The target is an iron chaperone from Lactobacillaceae; the sequence shown may be one domain of it.

Target sequence: MKKNIEINNYINNLEEVSDQELAKHVRKIFFDNLPDDCEEKISYQMPGYYLNGPVIYFAIAAKHVGIYPTPAGVEAAVDQGLLDGYKYSKGAIQIPKNDPQFDSLIVKIIKLRVAQKIEE

Starting antibody Fv, each chain numbered sequentially from its first residue: VH: QVQLVQSGAEVKKPGASVKVSCKASGYTFRSLFIHWVRQAPGQGLEWMGTIVVKVDLTNYAQKFQGRVSMTRDTSTSTVYMELSSLRYEDTAVYYCARQVYILDRSINGLLKIVMPYWGQGTLVTVSS VL: QSVLTQPASVSGSPGQSITISCTGTSSDVGRLDYVSWYQQHPGKAPKLMIYEVSKRPSGVSSRFSGSKSGNTASLTISGLQAEDEADYYCFSRLGAGQRVFGGGTKLTVL

This is the structural model for those sequences.
């Protein structure tokens, strides 16, 4: 997957250096787990990832990372019991920055969402 | 079309383990999401757990936690269910069944077709 | 598993309609939005009849319908036929990745 400078600009515009480092970390997780032919671009003022339509987005918030795998992605994560104890809505999941399962939860959400897109 | 083919019948002694295989066969392979379900003679269906193959994500029924292990071999589209410390009451037919997710853009959501495809079943007899 | 309660048996005559209930016994079971129903003839694997409360998979007769009210899901079979004689199970999600079958209902066609 080709890195897009627009996401570099998003990261560099985050106020806290710790948030810049966190965004780089999440971006690497996305890069390592999304198909090579995904397109990385800014959409809705946040990093977005596309493969014949939207796949997943992330955004850095004050106390959490927002993961936006579309409503279908949230429904699959709920069905698998991944979101017990986490705040979520129709299309959004909140993962606390200090969550002990931070990396593994994001990876599982990405893999579930990618499986849906491949079956499309 | 997708078919689920299970390994053959087994006879085991109390205290042993059994490992049942379930191979998805056909020309279309998608993400495998497999339930394991058992049925003792003359009794109802009992859910044992699930595995999502590409994610290696498992959920085990509380009753079987600690005795059941579900694993996969993605290269052969095969899943395995292993039940340890077998007892006489573990005598049953063991089924694998596939769940299907379908994206439904008309409702902006996910259809969850729960177990439309079933394996033929594997009889496991626990006998001394 | 007793958290989904079904009647042990129901009966009806050819041409009649019958309803099989599936009732949750706790707040966790109140998530009957994902209830599915299975028909099982003796010696055979279960067959999916209804998913997500009321949806029929391709190839299932329109005589089978599903509904939900409160914590009770229902399977209705209209125009009862001899081949409908079987065991019927409801299945639902409990949260935390847990799932459960109802105890099963034997349908006898008189």

All the structures below, and every gain, loss or lack of change, are computed estimates, not laboratory measurements.

## Design 1: heavy 31 and 103, light 96

Q: The starting design is the first reference. Heavy Ser31 makes a backbone hydrogen bond to the target's Glu119, heavy Leu103 lies against Glu120, and light Ala96 makes a backbone hydrogen bond to Asp84. What follows from the swaps heavy Ser31→Gly, heavy Leu103→Arg and light Ala96→Pro?

A: Together they are predicted to be beneficial, and all three carry forward in the new reference. The binder shifts on the target. Heavy Gly31 and Arg103 make only slight contacts, while light Pro96 rests on Asp84. Elsewhere, heavy Phe33 moves from the target's Gln80 to Ala115, and heavy Arg98 gains a salt bridge with Glu119. That new pairing of opposite charges may contribute, but the three swaps can't be separated.

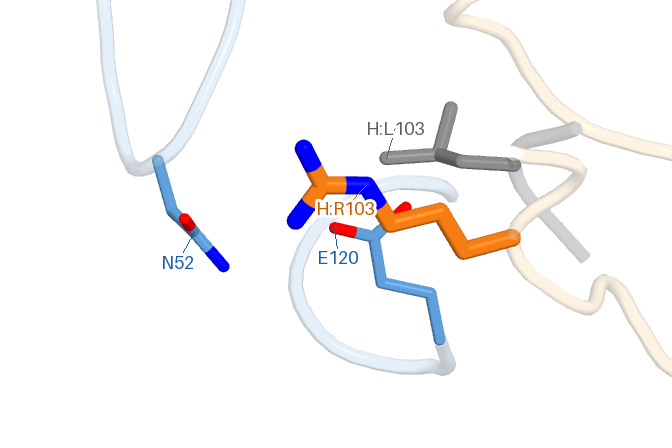
Heavy Leu103→Arg near target residues Asn52 and Glu120, with the old binder laid onto the new pose; the old side chain is gray, the new one orange and the target's residues blue. The close-ups each come from a single predicted structure, whose polar contacts are dashed; the description keeps to bonds found in a majority of the models.

## Design 2: heavy 32, light 96 and 97

Q: In the reference, heavy Leu32 only grazes the target's Glu119, light Pro96 sits on Asp84, and light Gly97 shares a backbone-to-backbone hydrogen bond with Val78. How does the complex respond to heavy Leu32→Phe, light Pro96→Gly and light Gly97→Tyr?

A: The combination is predicted to be strongly deleterious, so the reference stays. Light Tyr97 now lies against the target's Gly81, and its hydrogen bond with Val78 is gone. Light Gly96 keeps only faint contacts, and heavy Phe32 still just grazes Glu119. Losing the backbone bond is a likely part of the cost, though this design alone can't assign it.

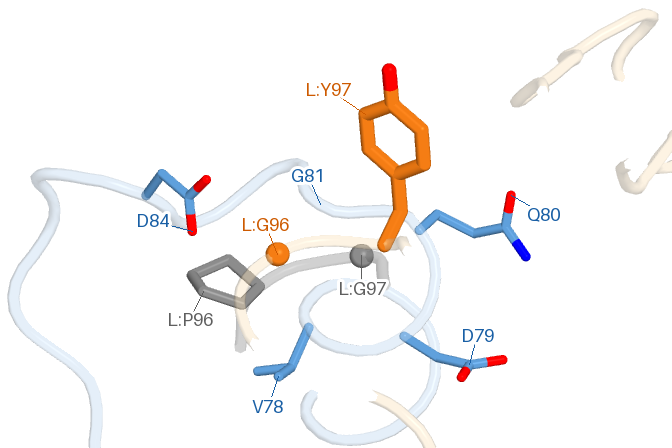
Light Gly97→Tyr and light Pro96→Gly near target residues Val78, Asp79, Gln80, Gly81 and Asp84.

## Design 3: heavy 33 and 112

Q: Heavy Phe33 nestles against the target's Leu112, Ala115 and Gln116, and heavy Lys112 forms salt bridges with Glu75 and Asp79. What do heavy Phe33→Trp and heavy Lys112→Asn do?

A: By the model, this design is far less likely to bind, and neither swap is kept. Heavy Trp33 touches the same three target residues as phenylalanine did. Heavy Asn112 keeps a hydrogen bond to Glu75 but has no charge to pair with the two acids. That lost charge may matter, yet the larger ring could also be at fault.

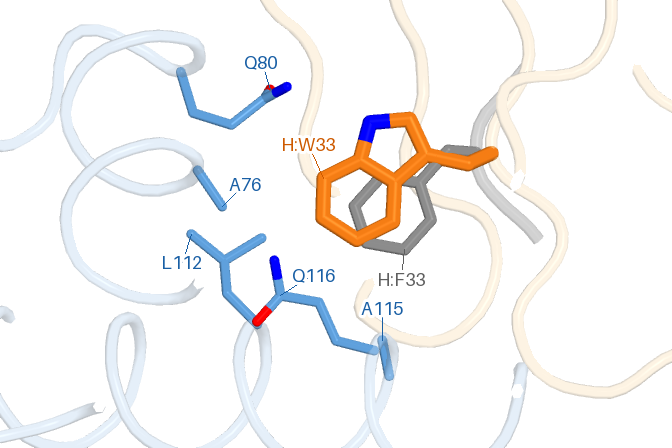
Heavy Phe33→Trp near target residues Ala76, Gln80, Leu112, Ala115 and Gln116.

## Design 4: heavy 28 and 106, light 99

Q: Heavy Thr28 and heavy Ser106 have no steady contact with the target, while light Arg99 forms a salt bridge with Asp79. What happens with heavy Thr28→Asn, heavy Ser106→Lys and light Arg99→Phe?

A: The trio is predicted to be advantageous and becomes the reference. Light Phe99 gives up the salt bridge but still rests on the target's Asp79; the two heavy-chain swaps gain no steady contact. Perhaps one arginine can be spared here because light Arg93 also offers Asp79 a positive charge.

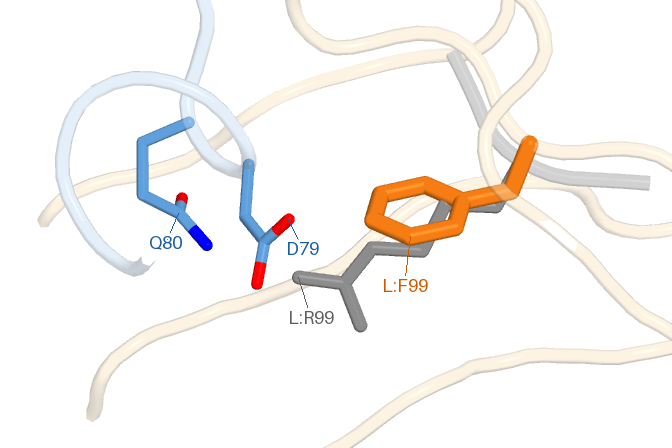
Light Arg99→Phe near target residues Asp79 and Gln80.

## Design 5: heavy 30, light 95

Q: Heavy Arg30 leans on the target's Ile118, and light Gly95 touches nothing steadily. Where do heavy Arg30→Ala and light Gly95→Thr lead?

A: This design is more likely to bind, by the model, and both swaps carry forward. Neither new residue has a steady contact, though light Pro96 now reaches the target's Val78. A charged arginine is a poor chemical match for a greasy isoleucine, which may be why it can be dispensed with, but the two swaps were made together.

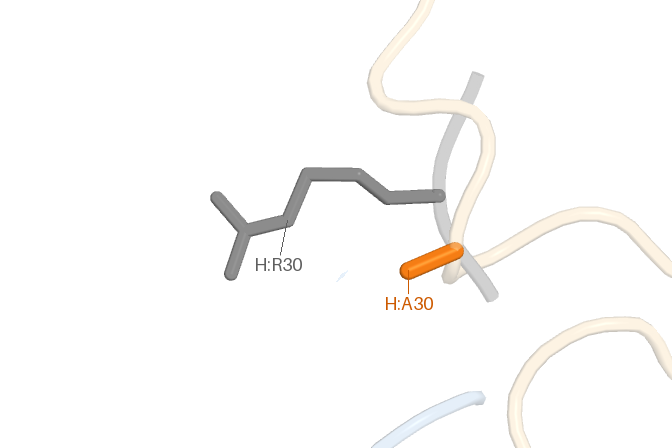
Heavy Arg30→Ala, with the old binder laid onto the new pose; no target residue is close enough to be drawn.

## Design 6: heavy 30 again

Q: Heavy Ala30 has no steady contact in the reference. What does a slightly larger, polar residue do there, with heavy Ala30→Thr as the only swap?

A: It is predicted to be neutral, and the reference keeps alanine. Heavy Thr30 brushes the target's Ile118, and heavy Lys54 comes to rest on the same residue. Contacts this slight may simply be worth little.

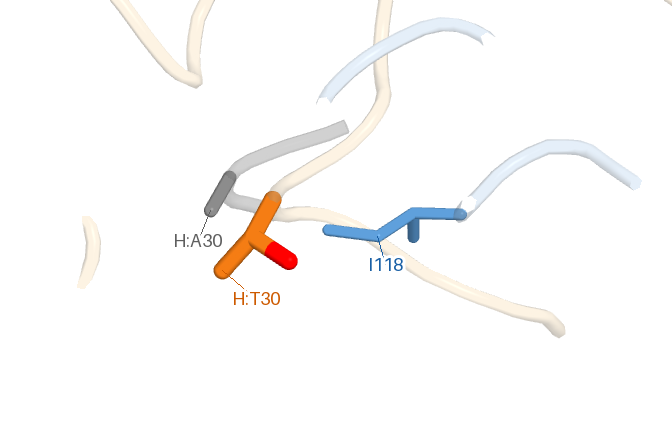
Heavy Ala30→Thr near target residue Ile118.

## Design 7: light 93

Q: Light Arg93 forms salt bridges with the target's Glu75 and Asp79 and also lies against Val78. What does the single swap light Arg93→Gly change?

A: The swap is predicted to destabilize the complex, so arginine stays. Light Gly93 has no steady contact with the target. Since glycine has neither charge nor side chain, the likely cause is the loss of both salt bridges and the packing.

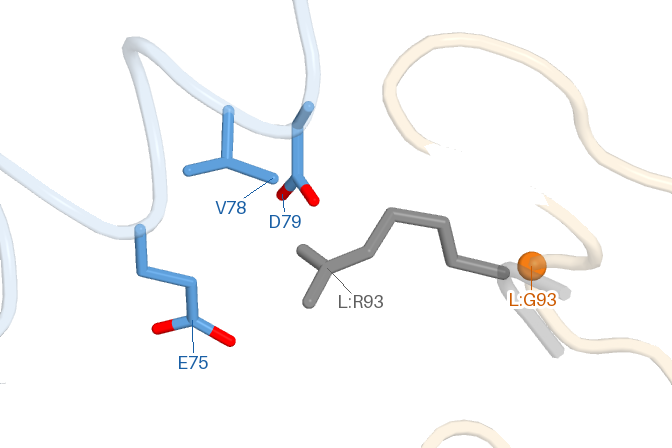
Light Arg93→Gly near target residues Glu75, Val78 and Asp79.

## Design 8: light 97 alone

Q: Light Gly97 still shares its backbone-to-backbone hydrogen bond with the target's Val78. What is the effect of light Gly97→Ile with nothing else altered?

A: It is predicted to be highly damaging, and glycine is retained. Light Ile97 sits against the target's Gly81, but the bond with Val78 disappears. Light Arg93 also loses its salt bridge with Glu75, and light Pro96 its contact with Val78. A bulky side chain probably disturbs this close backbone pairing, which would also fit the tyrosine result in design 2.

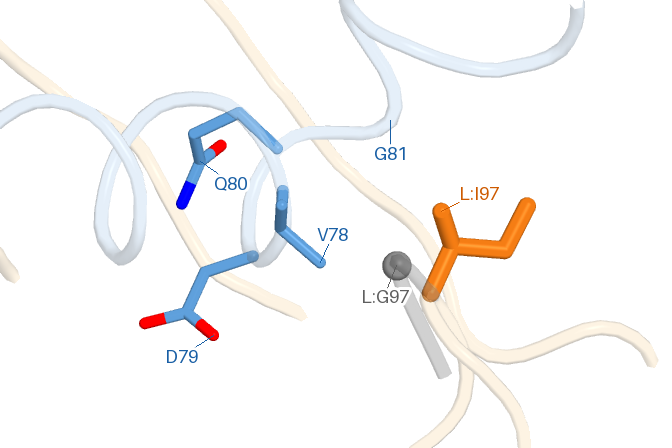
Light Gly97→Ile near target residues Val78, Asp79, Gln80 and Gly81.

## Design 9: heavy 32, 52 and 98

Q: Heavy Leu32 grazes the target's Glu119, heavy Val52 lies on Gln80 and Leu112, and heavy Arg98 holds a salt bridge with Glu119. What comes of heavy Leu32→Glu, heavy Val52→Ile and heavy Arg98→Ala?

A: As a set they are predicted to be tolerated, with about the same standing as the reference, which remains in place. Heavy Glu32 gains a backbone hydrogen bond to the target's Glu119, heavy Ile52 keeps only Gln80, and heavy Ala98 touches nothing steadily. The gained bond may offset the lost salt bridge, but the separate effects are hidden.

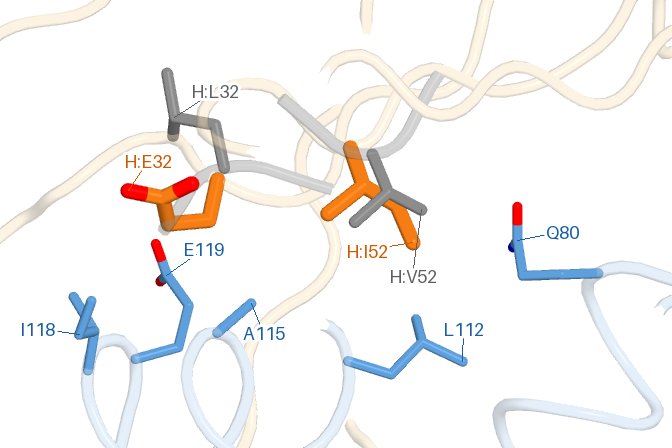
Heavy Val52→Ile and heavy Leu32→Glu near target residues Gln80, Leu112, Ala115, Ile118 and Glu119.

## Design 10: heavy 28, light 99

Q: Heavy Asn28 now rests on the target's Ile118, and light Phe99 on Asp79. What do heavy Asn28→Thr and light Phe99→His do to the prediction?

A: Very little: the pair is predicted to be neutral, and the reference is unchanged. Heavy Thr28 loses its steady contact. Light His99 stays on the target's Asp79 and adds a side-chain hydrogen bond to that residue's backbone. Histidine is also aromatic, which may explain why it can stand in for phenylalanine.

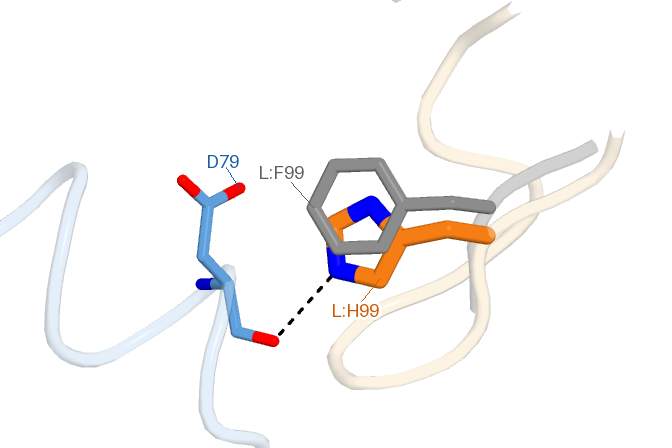
Light Phe99→His near target residue Asp79.

## Design 11: heavy 32 alone

Q: Heavy Leu32 does no more than graze the target's Glu119. How does heavy Leu32→Ser, made by itself, compare?

A: The swap is predicted to be beneficial, and heavy Ser32 enters the reference. Its contact with the target's Glu119 is as slight as before, so the contacts don't explain the gain. Possibly a small polar residue is simply better suited than a greasy one beside an acid.

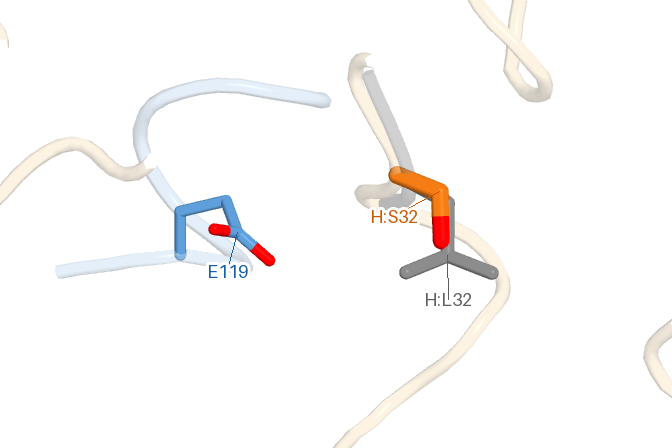
Heavy Leu32→Ser near target residue Glu119.

## Design 12: heavy 98, light 34 and 93

Q: Heavy Arg98 pairs with the target's Glu119, light Tyr34 lies against Glu75, and light Arg93 bridges Glu75 and Asp79 while touching Val78. What if the swaps are heavy Arg98→Lys, light Tyr34→Trp and light Arg93→Lys?

A: The model sees no real difference: the set is predicted to be tolerated, and the reference stays. Both lysines keep the salt bridges, light Trp34 remains on the target's Glu75, and only the contact with Val78 is lost. Each swap preserves the character of the side chain, positive or aromatic, which probably accounts for the result.

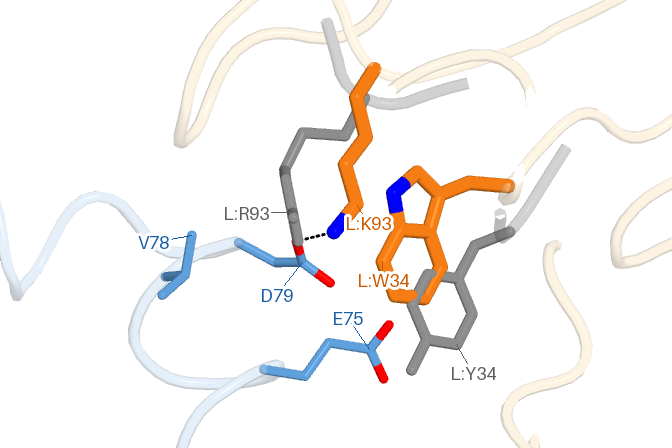
Light Arg93→Lys and light Tyr34→Trp near target residues Glu75, Val78 and Asp79.

## Design 13: heavy 101, light 34 and 99

Q: Heavy Tyr101 rests on the target's Gln116, light Tyr34 on Glu75, and light Phe99 on Asp79. What becomes of the complex with heavy Tyr101→Glu, light Tyr34→Asn and light Phe99→Ser?

A: This design is far less likely to bind, by the model, and the reference holds. The complex can't be placed reliably, so no new contacts can be read. Three aromatic rings are lost at once, and heavy Glu101 adds a negative charge near the target's acids; either could contribute.

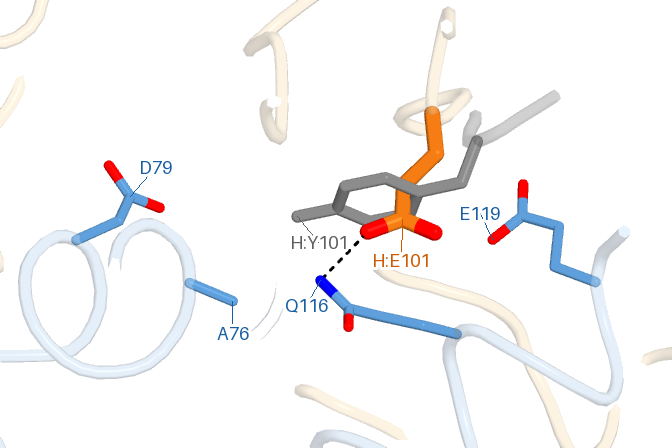
Heavy Tyr101→Glu near target residues Ala76, Asp79, Gln116 and Glu119.

## Design 14: heavy 31 and 50

Q: Heavy Gly31 lightly touches the target's Ala115, Ile118 and Glu119, and heavy Thr50 lightly touches Gln80. How are heavy Gly31→Arg and heavy Thr50→Arg received?

A: The pair is predicted to be severely damaging, and neither arginine is kept. Again the model offers no trustworthy placement, so the contacts are unknown. Two long, charged side chains may be too bulky where small ones sat close to the target, but which one does the harm is unresolved.

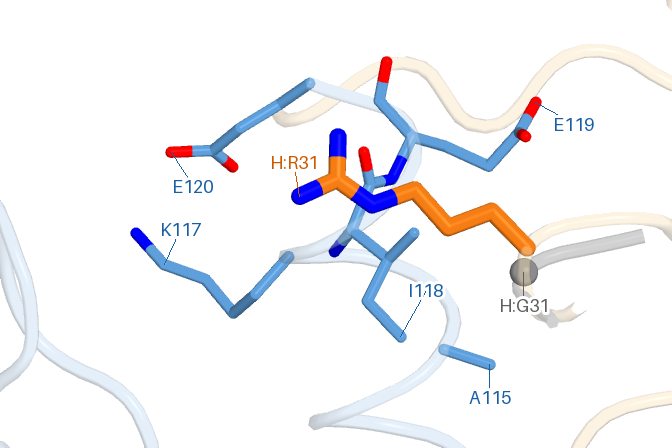
Heavy Gly31→Arg, laid onto the earlier design's pose, near target residues Ala115, Lys117, Ile118, Glu119 and Glu120.

## Design 15: heavy 33 alone

Q: Heavy Phe33 is set against the target's Leu112, Ala115 and Gln116. What does the lone swap heavy Phe33→Val do?

A: It is predicted to destabilize the complex strongly, so phenylalanine remains. Heavy Val33 has no steady contact with the target. Nearby, heavy Asn28 loses Ile118 and heavy Val55 loses Lys108, although heavy Lys54 gains Ile118. Valine is probably too small to replace the ring's packing.

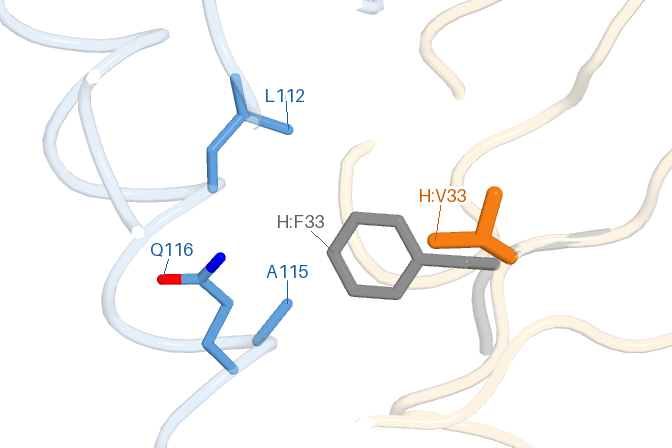
Heavy Phe33→Val near target residues Leu112, Ala115 and Gln116.

## Design 16: heavy 101 and 110

Q: Heavy Tyr101 rests on the target's Gln116, and heavy Leu110 on Ala72, Gln116 and Glu120. What results from heavy Tyr101→His and heavy Leu110→Gln?

A: The two together are predicted to be strongly deleterious, and the reference is kept. Heavy His101 still lies on the target's Gln116 and also reaches Glu119. Heavy Gln110 has only faint contacts with Ala72, Glu75 and Lys90. Replacing greasy leucine with polar glutamine may weaken the packing, though histidine can't be cleared.

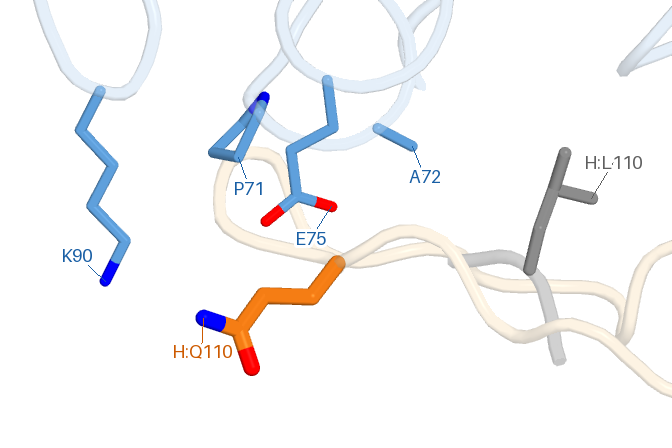
Heavy Leu110→Gln near target residues Pro71, Ala72, Glu75 and Lys90, with the old binder laid onto the new pose.

## Design 17: heavy 56 and 109, light 55 and 57

Q: Heavy Asp56, heavy Gly109, light Lys55 and light Pro57 all lack steady contact with the target. Can heavy Asp56→Asn, heavy Gly109→Arg, light Lys55→Tyr and light Pro57→Ala matter?

A: As a group they are predicted to be advantageous, and all four join the reference. None of the new residues gains a steady contact, and heavy Arg103 even loses its packing on the target's Glu120. The contacts don't explain the improvement, and no single swap can be credited.

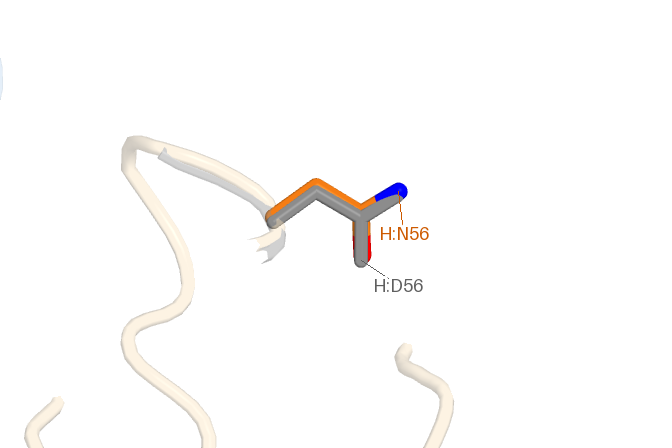
Heavy Asp56→Asn, with no target residue close enough to be drawn.

## The final design

Q: Which design stands as the overall best?

A: The last one, which is predicted to be far better than the start, with a confidently modelled interface.

Final sequence: VH: QVQLVQSGAEVKKPGASVKVSCKASGYNFAGSFIHWVRQAPGQGLEWMGTIVVKVNLTNYAQKFQGRVSMTRDTSTSTVYMELSSLRYEDTAVYYCARQVYIRDRKINRLLKIVMPYWGQGTLVTVSS VL: QSVLTQPASVSGSPGQSITISCTGTSSDVGRLDYVSWYQQHPGKAPKLMIYEVSYRASGVSSRFSGSKSGNTASLTISGLQAEDEADYYCFSRLTPGQFVFGGGTKLTVL

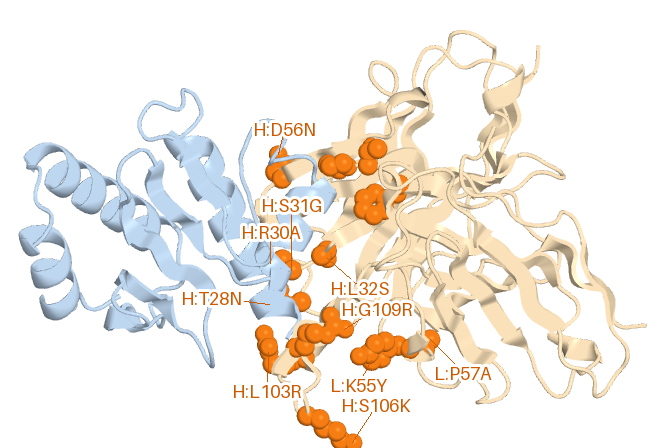
The whole final complex, with the target pale blue, the binder pale orange, and the side chains that differ from the start shown as orange spheres.

## What this target wants from a binder

Q: Which positions carry the interface, and what does each need?

A: The predictions favor a phenylalanine at heavy 33, against the target's Leu112, Ala115 and Gln116. Valine fails there alone; tryptophan fails only alongside another swap. They also favor a positive charge at light 93, facing Glu75 and Asp79: glycine is worse, while lysine is tolerated in company. Heavy Lys112 meets the same acids and seems worth keeping, though its only replacement was tested together with Trp33.

Light 97 should remain glycine, since both larger residues tried there cost the backbone bond with Val78 and fared far worse, isoleucine on its own. At light 99, an aromatic residue on Asp79 looks suitable. Heavy Tyr101, heavy Leu110 and light Tyr34 are best left aromatic, greasy and aromatic respectively, with less certainty because their replacements came in combinations.

Q: What is best avoided, and where is there freedom?

A: The predictions argue against arginine at heavy 31 and 50 together, and against losing the packing or positive charges described above. At the edge, heavy 30 accepts alanine or threonine, and heavy 32 favors serine over leucine. Heavy 98 seems flexible, although it was never tested alone. Residues without steady contacts can still accompany a predicted gain, for reasons the contacts leave open.